# Swapping residues in a minibinder against a Chlorobiales phosphatase domain

The target is a phosphotyrosine protein phosphatase I domain-containing protein from Chlorobiales.

Target sequence: MKRSILFLCTANAIRSQIAHALLESLSADFVVYSAGVTPVRTIDKLTFQTLREIGVDISSHRTSDIEEFRHVTLDILITMSATAYRDCPRWLYENEQLICGHWGFEDISGRGAARFRELRDHIMLHLRAFLAEYRPELSRDELAALVRKFTR

Starting binder: QEPLTVESLRRRIQELDKKGKRLFVDAFLGPDASIEDLRDPLEVLERFDEEDRREERRARRGGRRRR

Co-folded model of the target and the binder:
């Protein structure tokens, strides 16, 4: 069974795009989405650059508004910023089948490439640690507990 | 006012999580949750509670007020 996961941050220009791209590159077990609660028009240039440095091409990615997902069946929602957690639409939090987690990462907008590489590598390590414990046959309750275990 | 402690915040979260869905509890509530960890889920739940109370007032009046 292939689960869907959406990474939600504020602007969908950096953190959620990195998590989206890296999870797709690390695992075939998920359908991966990303979005912002207040999306900007374009993905940050350093997001493209720092992912390309490790062979990950996101030229097909675009920023998306979380409201575009009202009719998409989601299994897991991960908020990556305090703003995304607080401003996440109520219809997501009221979905009884949705597993929600918070994997917060620092807002590095306006910072240089070295900080983007650090963020990329931290998200990579977090995802690898999660995937090391993930199995497709986990029950919903076991998966919810695993997602919560990785709260930061 | 009620003292700001982990216990008082947990109690308030439990009061506001009317359906016991555990979405907010699962995200932040472990035995080691700090006051800071509980702040964001409480803010979300308080906003939902205020929205519910406003909608209940409108329903009791038989419709929305017009200005």
């Amino acid at each position: 069974m292939k689960r869907s996961i959406l990474f939600l941050c504020t602007a969908n220009a950096i953190r959620s795009q990195i998590a989206h791209a890296l999870l797709e590159s690390l695992s075939a077990d998920f359908v991966v989405y990303s979005a912002g609660v207040t999306p900007v028009r374009t993905i940050d240039k350093l997001t493209f650059q720092t992912l390309r440095e490790i062979g990950v091409d996101i030229s097909s990615h675009r920023t998306s508004d979380i409201e575009e997902f009202r009719h998409v069946t989601l299994d897991i929602l991960i908020t990556m910023s305090a703003t995304a957690y607080r401003d996440c639409p109520r219809w997501l939090y009221e979905n009884e089948q949705l597993i929600c987690g918070h994997w917060g990462f620092e807002d590095i907008s306006g910072r240089g490439a070295a900080r983007f590489r650090e963020l990329r590598d931290h998200i990579m390590l977090h995802l690898r640690a999660f995937l090391a414990e993930y199995r497709p046959e986990l029950s919903r309750d076991e998966l919810a507990a695993l997602v919560r275990k990785f709260t930061r | 006012q009620e003292p700001l402690t982990v216990e008082s915040l947990r109690r308030r979260i439990q009061e506001l999580d009317k359906k016991g869905k555990r979405l907010f509890v699962d995200a932040f509530l472990g035995p080691d949750a700090s006051i800071e960890d509980l702040r964001d889920p409480l803010e979300v739940l308080e906003r939902f509670d205020e929205e519910d109370r406003r909608e209940e007032r409108r329903a009791r009046r038989g419709g929305r007020r017009r200005r």

All structures and binding effects here are computed and would need confirming by experiment.

## Leu23Asn + Val25Leu + Phe48Met

The starting binder is the first template. Its Leu23 rests on target Tyr93 and Cys100, Phe48 lies against target Arg90 and Tyr93, and Val25 has no steady partner. With these swaps, the binder is predicted to bind less readily. No reliable pose emerges to explain why, and the template stays.

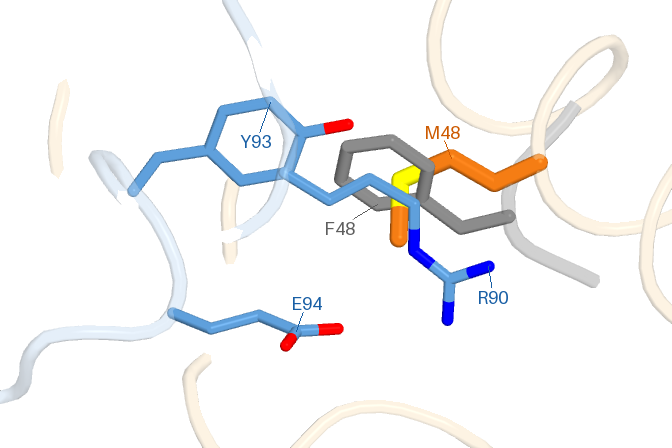
Phe48Met beside target Arg90, Tyr93 and Glu94, with the old side chain gray, the new one orange and target residues blue. Here and below, any dashes link polar atoms that lie close in one sampled model; a bond that most other predictions lack is treated as absent in the text.

## Phe28Ile + Glu43Asp

Phe28 packs against target Tyr85 and His102, and Glu43 against target Arg86. This candidate roughly ties the template on predicted affinity and is set aside. Ile28 keeps the same partners, suggesting that a ring is not essential there, while the shorter Asp43 hardly reaches Arg86.

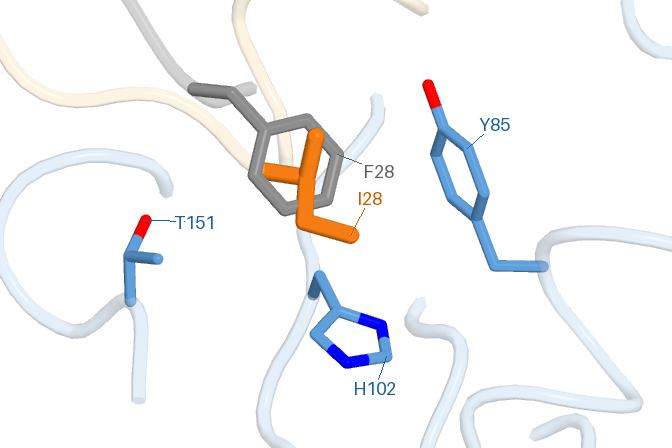
Phe28Ile with target Tyr85, His102 and Thr151.

## Leu23Asn + Phe24Tyr

Leu23 and Phe24 both lean on target Tyr93, and Leu23 also meets target Cys100. The candidate shows a predicted gain in affinity and becomes the template. The pose shifts: Asn23 hydrogen-bonds to the backbone of target Leu98, while Tyr24 nestles among target Leu77, Tyr85, Cys88, Tyr93 and Cys100 and bonds to the Tyr85 backbone. Both swaps plausibly help by offering polar groups to the target's main chain.

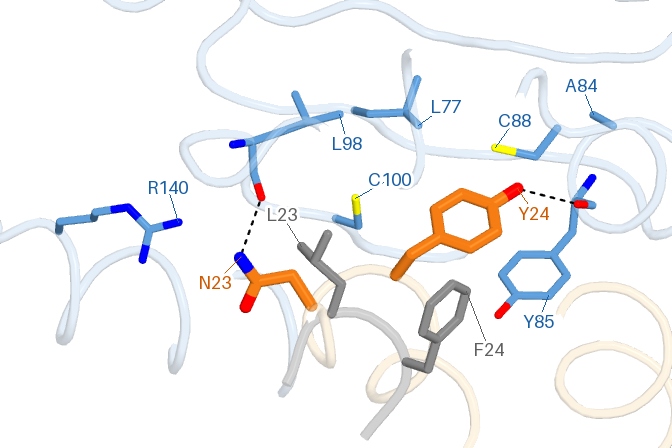
Phe24Tyr + Leu23Asn with target Leu77, Tyr85, Cys88, Leu98 and Cys100.

## Phe28His + Pro41Thr

Phe28 and Pro41 both touch target Tyr85, with Phe28 also against target His102. The swaps produce a computed gain in binding and are carried forward. His28 preserves the ring packing, and Thr41 adds a hydrogen bond to Tyr85 that proline's side chain cannot make, a possible source of the gain.

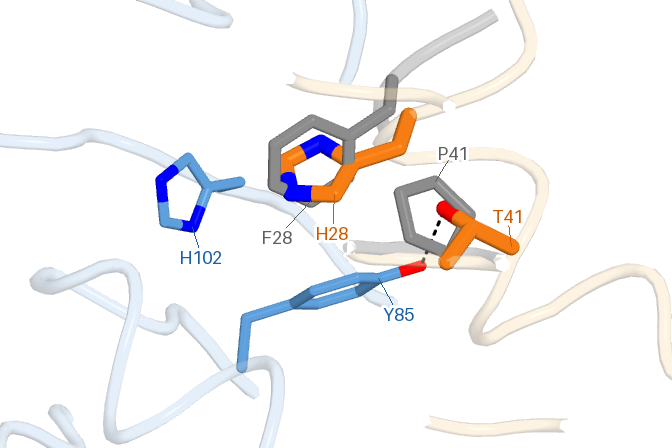
Phe28His + Pro41Thr with target Tyr85 and His102.

## Val25Leu + Val44Ile

Val25 grazes target Tyr85 and Tyr93, while Val44 sits on target Tyr85 and Arg86. The prediction is sharply reduced binding, so the template holds. Each swap adds only one carbon, yet no dependable pose forms, leaving the cause unclear.

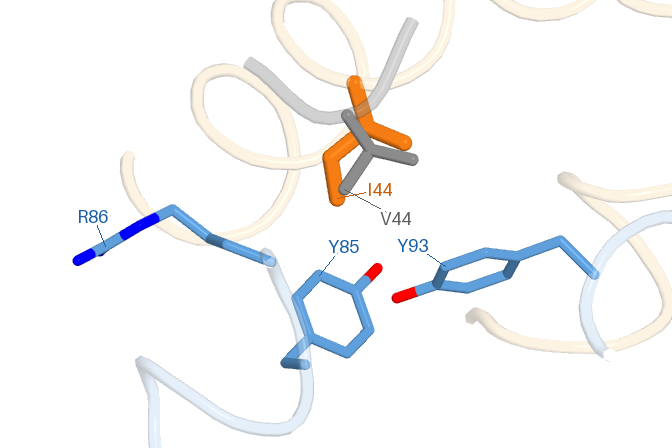
Val44Ile with target Tyr85, Arg86 and Tyr93.

## Val25Leu + Asp26Leu

Val25 lies at the edge of target Tyr85 and Tyr93, and Asp26 rests against target Arg148. This candidate is expected to bind less readily and is dropped. Leu25 reaches Tyr93, but Leu26 scarcely meets Arg148, and binder Asn23 loses its bond to target Leu98. Removing an acid beside an arginine may contribute.

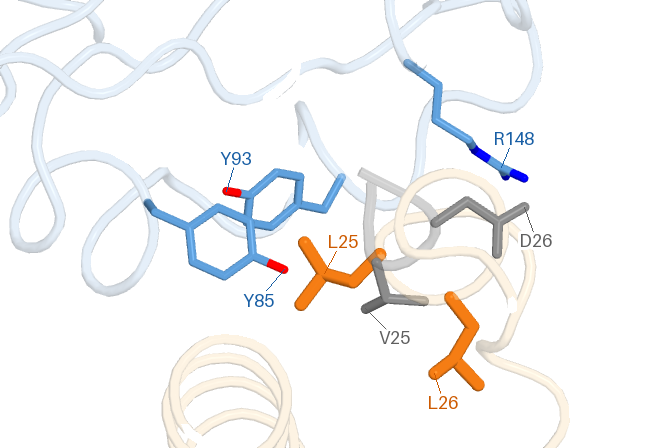
Val25Leu + Asp26Leu with target Tyr85, Tyr93 and Arg148.

## Asn23Lys + His28Phe

Asn23 bonds to the backbone of target Glu96 and Leu98, and His28 lies on target Tyr85 and His102. Against the template, the candidate loses on predicted affinity and is not kept. Phe28 packs as histidine does, but Lys23 only brushes target Glu96 and Cys100, so the missing backbone bonds are the likelier cause.

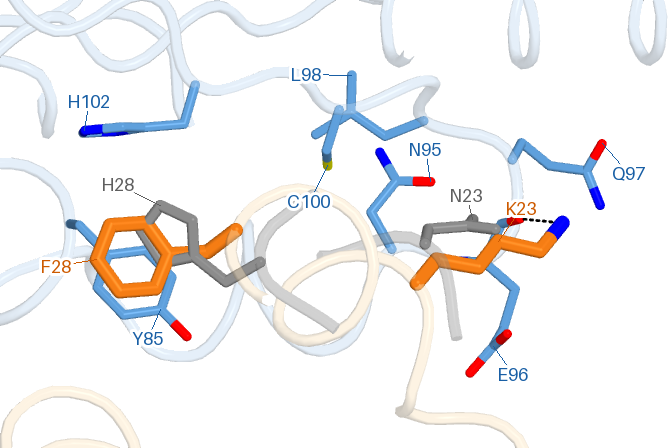
Asn23Lys + His28Phe with target Tyr85, Glu96, Leu98, Cys100 and His102.

## Lys18Asn + Lys19Pro

Neither lysine, where a loop enters the binder's second helix, holds a steady target contact. The candidate shows a modelled gain in affinity and becomes the template. Pro19 settles on target Glu94, and binder Glu55 forms a salt bridge with target Arg90, although binder Thr41 loses its hydrogen bond. Proline often suits the start of a helix and may steady this one.

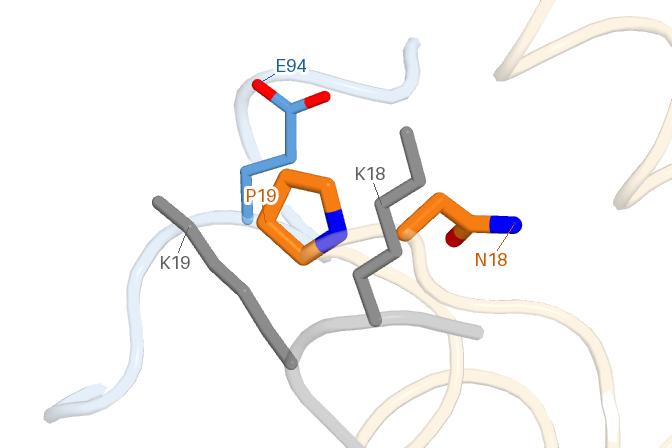
Lys19Pro + Lys18Asn near target Glu94, with the old binder laid onto the new pose.

## Asn23Leu + Asp26Asn

Asn23 now bonds to the backbone of target Tyr93, Asn95 and Leu98, while Asp26 meets target Arg148 through packing and a backbone hydrogen bond. The swaps produce a large predicted loss in binding, and the template stands. There is no trustworthy pose, but leucine cannot replace asparagine's side-chain bonds, and Asn26 gives up a charge.

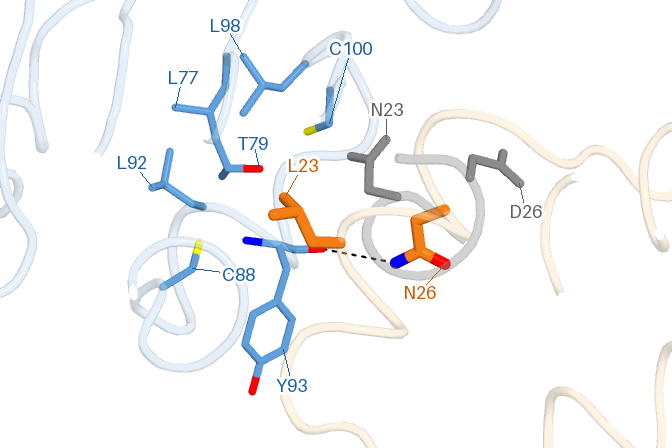
Asn23Leu + Asp26Asn with target Leu92, Tyr93, Leu98 and Cys100.

## Asn23Met + Tyr24Ile

Asn23 grips the target backbone around Asn95, and Tyr24 lies against target Tyr85 and Tyr93, hydrogen-bonding to the former. Predicted binding falls steeply, and the candidate is discarded. Met23 and Ile24 both still pack, but the hydrogen bonds at both positions vanish, suggesting that nonpolar contact alone is a poor substitute.

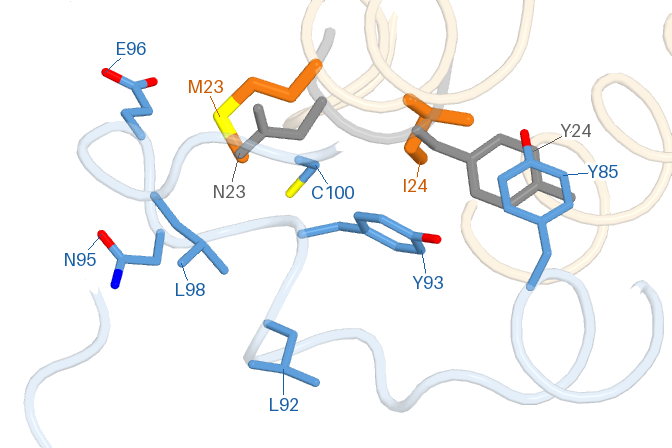
Asn23Met + Tyr24Ile with target Tyr85, Tyr93, Asn95, Glu96 and Leu98.

## Gly20Leu + Glu43Trp

Gly20 skims target Tyr93 and Glu94, and Glu43 forms a salt bridge with target Arg86. The binder is now predicted to bind far less readily, so neither swap is kept. Leu20 presses on Glu94 and Trp43 on Arg86. Bulky nonpolar groups may fit poorly against these charged residues, and the salt bridge is gone.

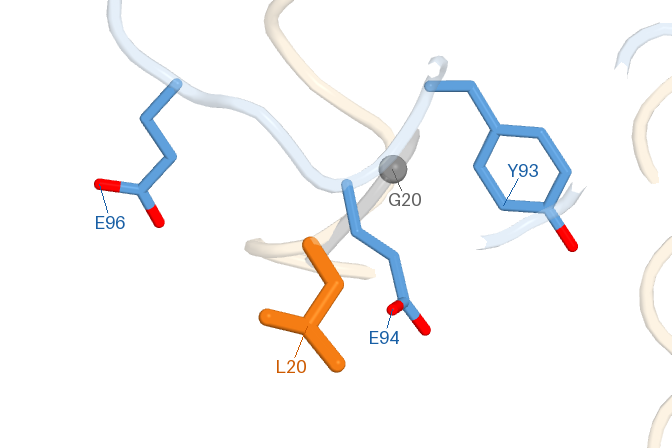
Gly20Leu with target Tyr93, Glu94 and Glu96.

## Arg39Glu + Val44Ile + Phe48Leu

Arg39 has no steady partner, Val44 touches target Arg86, and Phe48 covers target Arg90 and Tyr93. The candidate loses to the template on computed affinity and is dropped. Glu39 stays clear of the target, Ile44 adds target Tyr85, and Leu48 keeps its partners, so the contacts do not explain the loss.

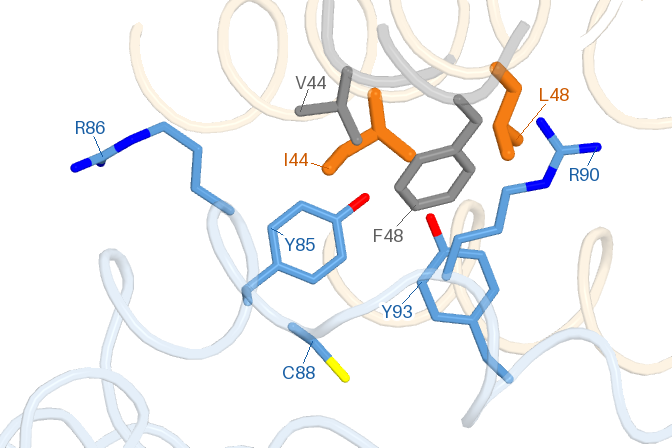
Phe48Leu + Val44Ile with target Tyr85, Arg86, Arg90 and Tyr93.

## Gly20Asn + Asn23Val + Asp26Ile

Gly20 sits just off target Tyr93 and Glu94, Asn23 bonds to the nearby target backbone, and Asp26 contacts target Arg148. The candidate shows a large predicted loss of affinity, leaving the template unchanged. No convincing pose appears, though losing the amide at 23 and the acid at 26 is a plausible cause.

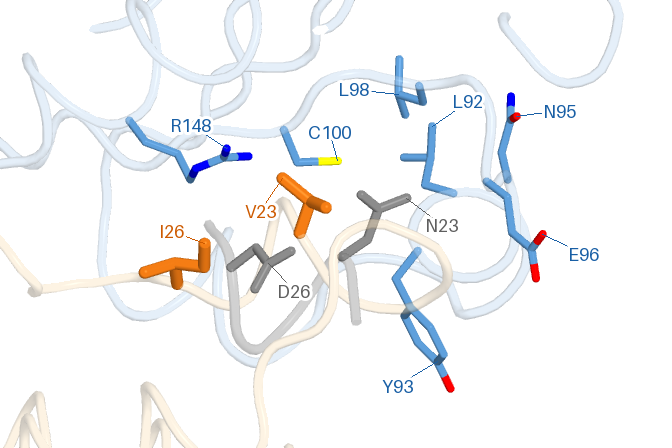
Asn23Val + Asp26Ile with target Tyr93, Asn95, Leu98 and Arg148.

## Asp26Phe + Leu29Glu

Asp26 lies against target Arg148, and Leu29 makes glancing contact with target Tyr85. These swaps produce a large computed loss in binding and are not adopted. Phe26 retains the Arg148 contacts and Glu29 adds a salt bridge to it. The contacts leave the drop unexplained, a reminder that a new salt bridge guarantees nothing.

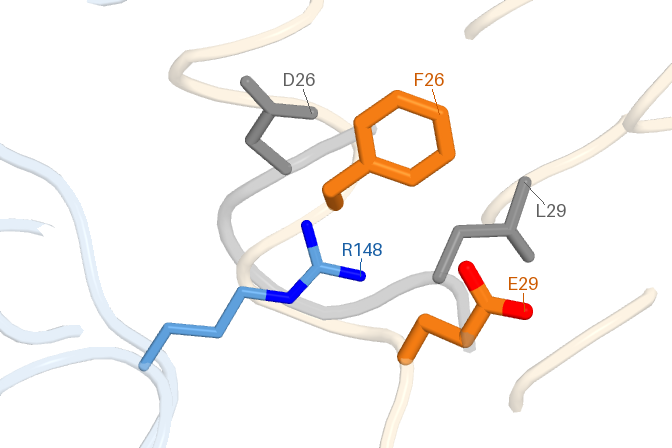
Asp26Phe + Leu29Glu with target Arg148.

## Asp26Ser + Phe48Met

Asp26 contacts target Arg148, while Phe48 spans target Arg90 and Tyr93. Predicted binding is about the same, and the template remains. Ser26 largely lets go of Arg148 and Met48 keeps only Tyr93, but binder Tyr24 gains target Leu77 and Thr79, perhaps compensating. The acid at 26 therefore seems dispensable in this setting.

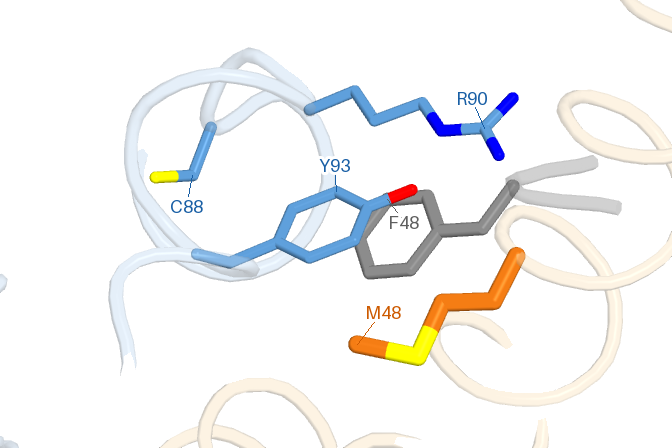
Phe48Met with target Cys88, Arg90 and Tyr93.

## Val25Leu + Asp37Gln + Val44Ile

Val25 grazes target Tyr85, Asp37 has no steady contact, and Val44 rests on target Arg86. The binder is predicted to bind more readily and becomes the template. Leu25 and Ile44 both pack on Tyr85, binder Thr41 regains its bond to it, and Gln37 brushes target Arg152. Fuller packing may help, but the same leucine and isoleucine fare badly on an earlier template, so the gain presumably depends on Gln37 or the intervening swaps at 18 and 19.

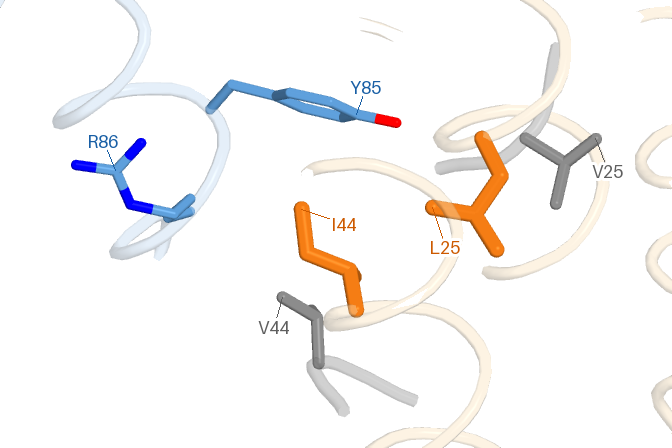
Val44Ile + Val25Leu with target Tyr85 and Arg86.

## Asn18Arg + His28Lys + Glu51Lys

Asn18 touches target Glu94, His28 packs on target Tyr85 and hydrogen-bonds to target His102, and Glu51 bonds to target Tyr93 near the like-charged Glu94. The candidate loses heavily on predicted affinity and is dropped. No reliable pose forms, but so much added positive charge may be unwelcome on a target face bearing several arginines.

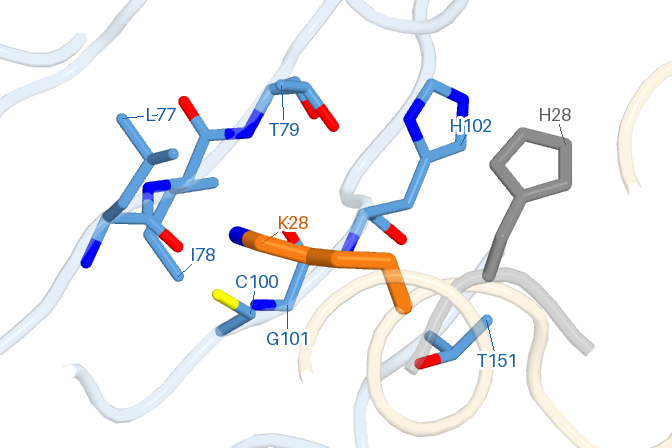
His28Lys with target Thr79, Cys100, His102 and Thr151, with the variant laid onto the earlier design's pose.

## What the predictions favor

The best design carries Lys18Asn + Lys19Pro + Leu23Asn + Phe24Tyr + Val25Leu + Phe28His + Asp37Gln + Pro41Thr + Val44Ile. It is predicted to bind far better than the starting binder, with a confidently modelled interface.

Final binder: QEPLTVESLRRRIQELDNPGKRNYLDAHLGPDASIEQLRDTLEILERFDEEDRREERRARRGGRRRR

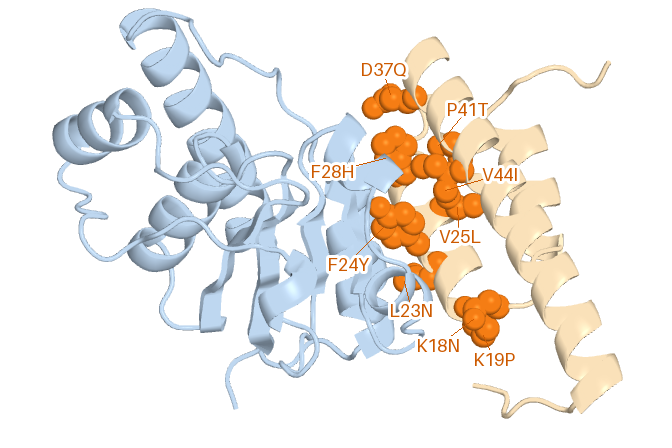
The whole final complex, with the target pale blue, the binder pale orange and side chains that differ from the start as orange spheres.

The predictions favor packing around target Tyr85 and Tyr93, secured by hydrogen bonds. Binder Asn23 and Tyr24 are central, pairing a small amide with a polar ring so that both engage the target backbone. His28 and Thr41 combine packing with hydrogen bonding, Leu25 and Ile44 supply context-dependent nonpolar bulk against Tyr85, and Phe48 covers Tyr93. At the rim, binder Asp40 and Glu55 pair with target Arg86 and Arg90, and Pro19 sits near the start of its helix.

Because swaps come in groups, no single one is proven responsible. Still, the predictions argue against replacing Asn23, putting large hydrophobic residues at 26, adding bulk at 20 and 43 together, or introducing several positive charges at once.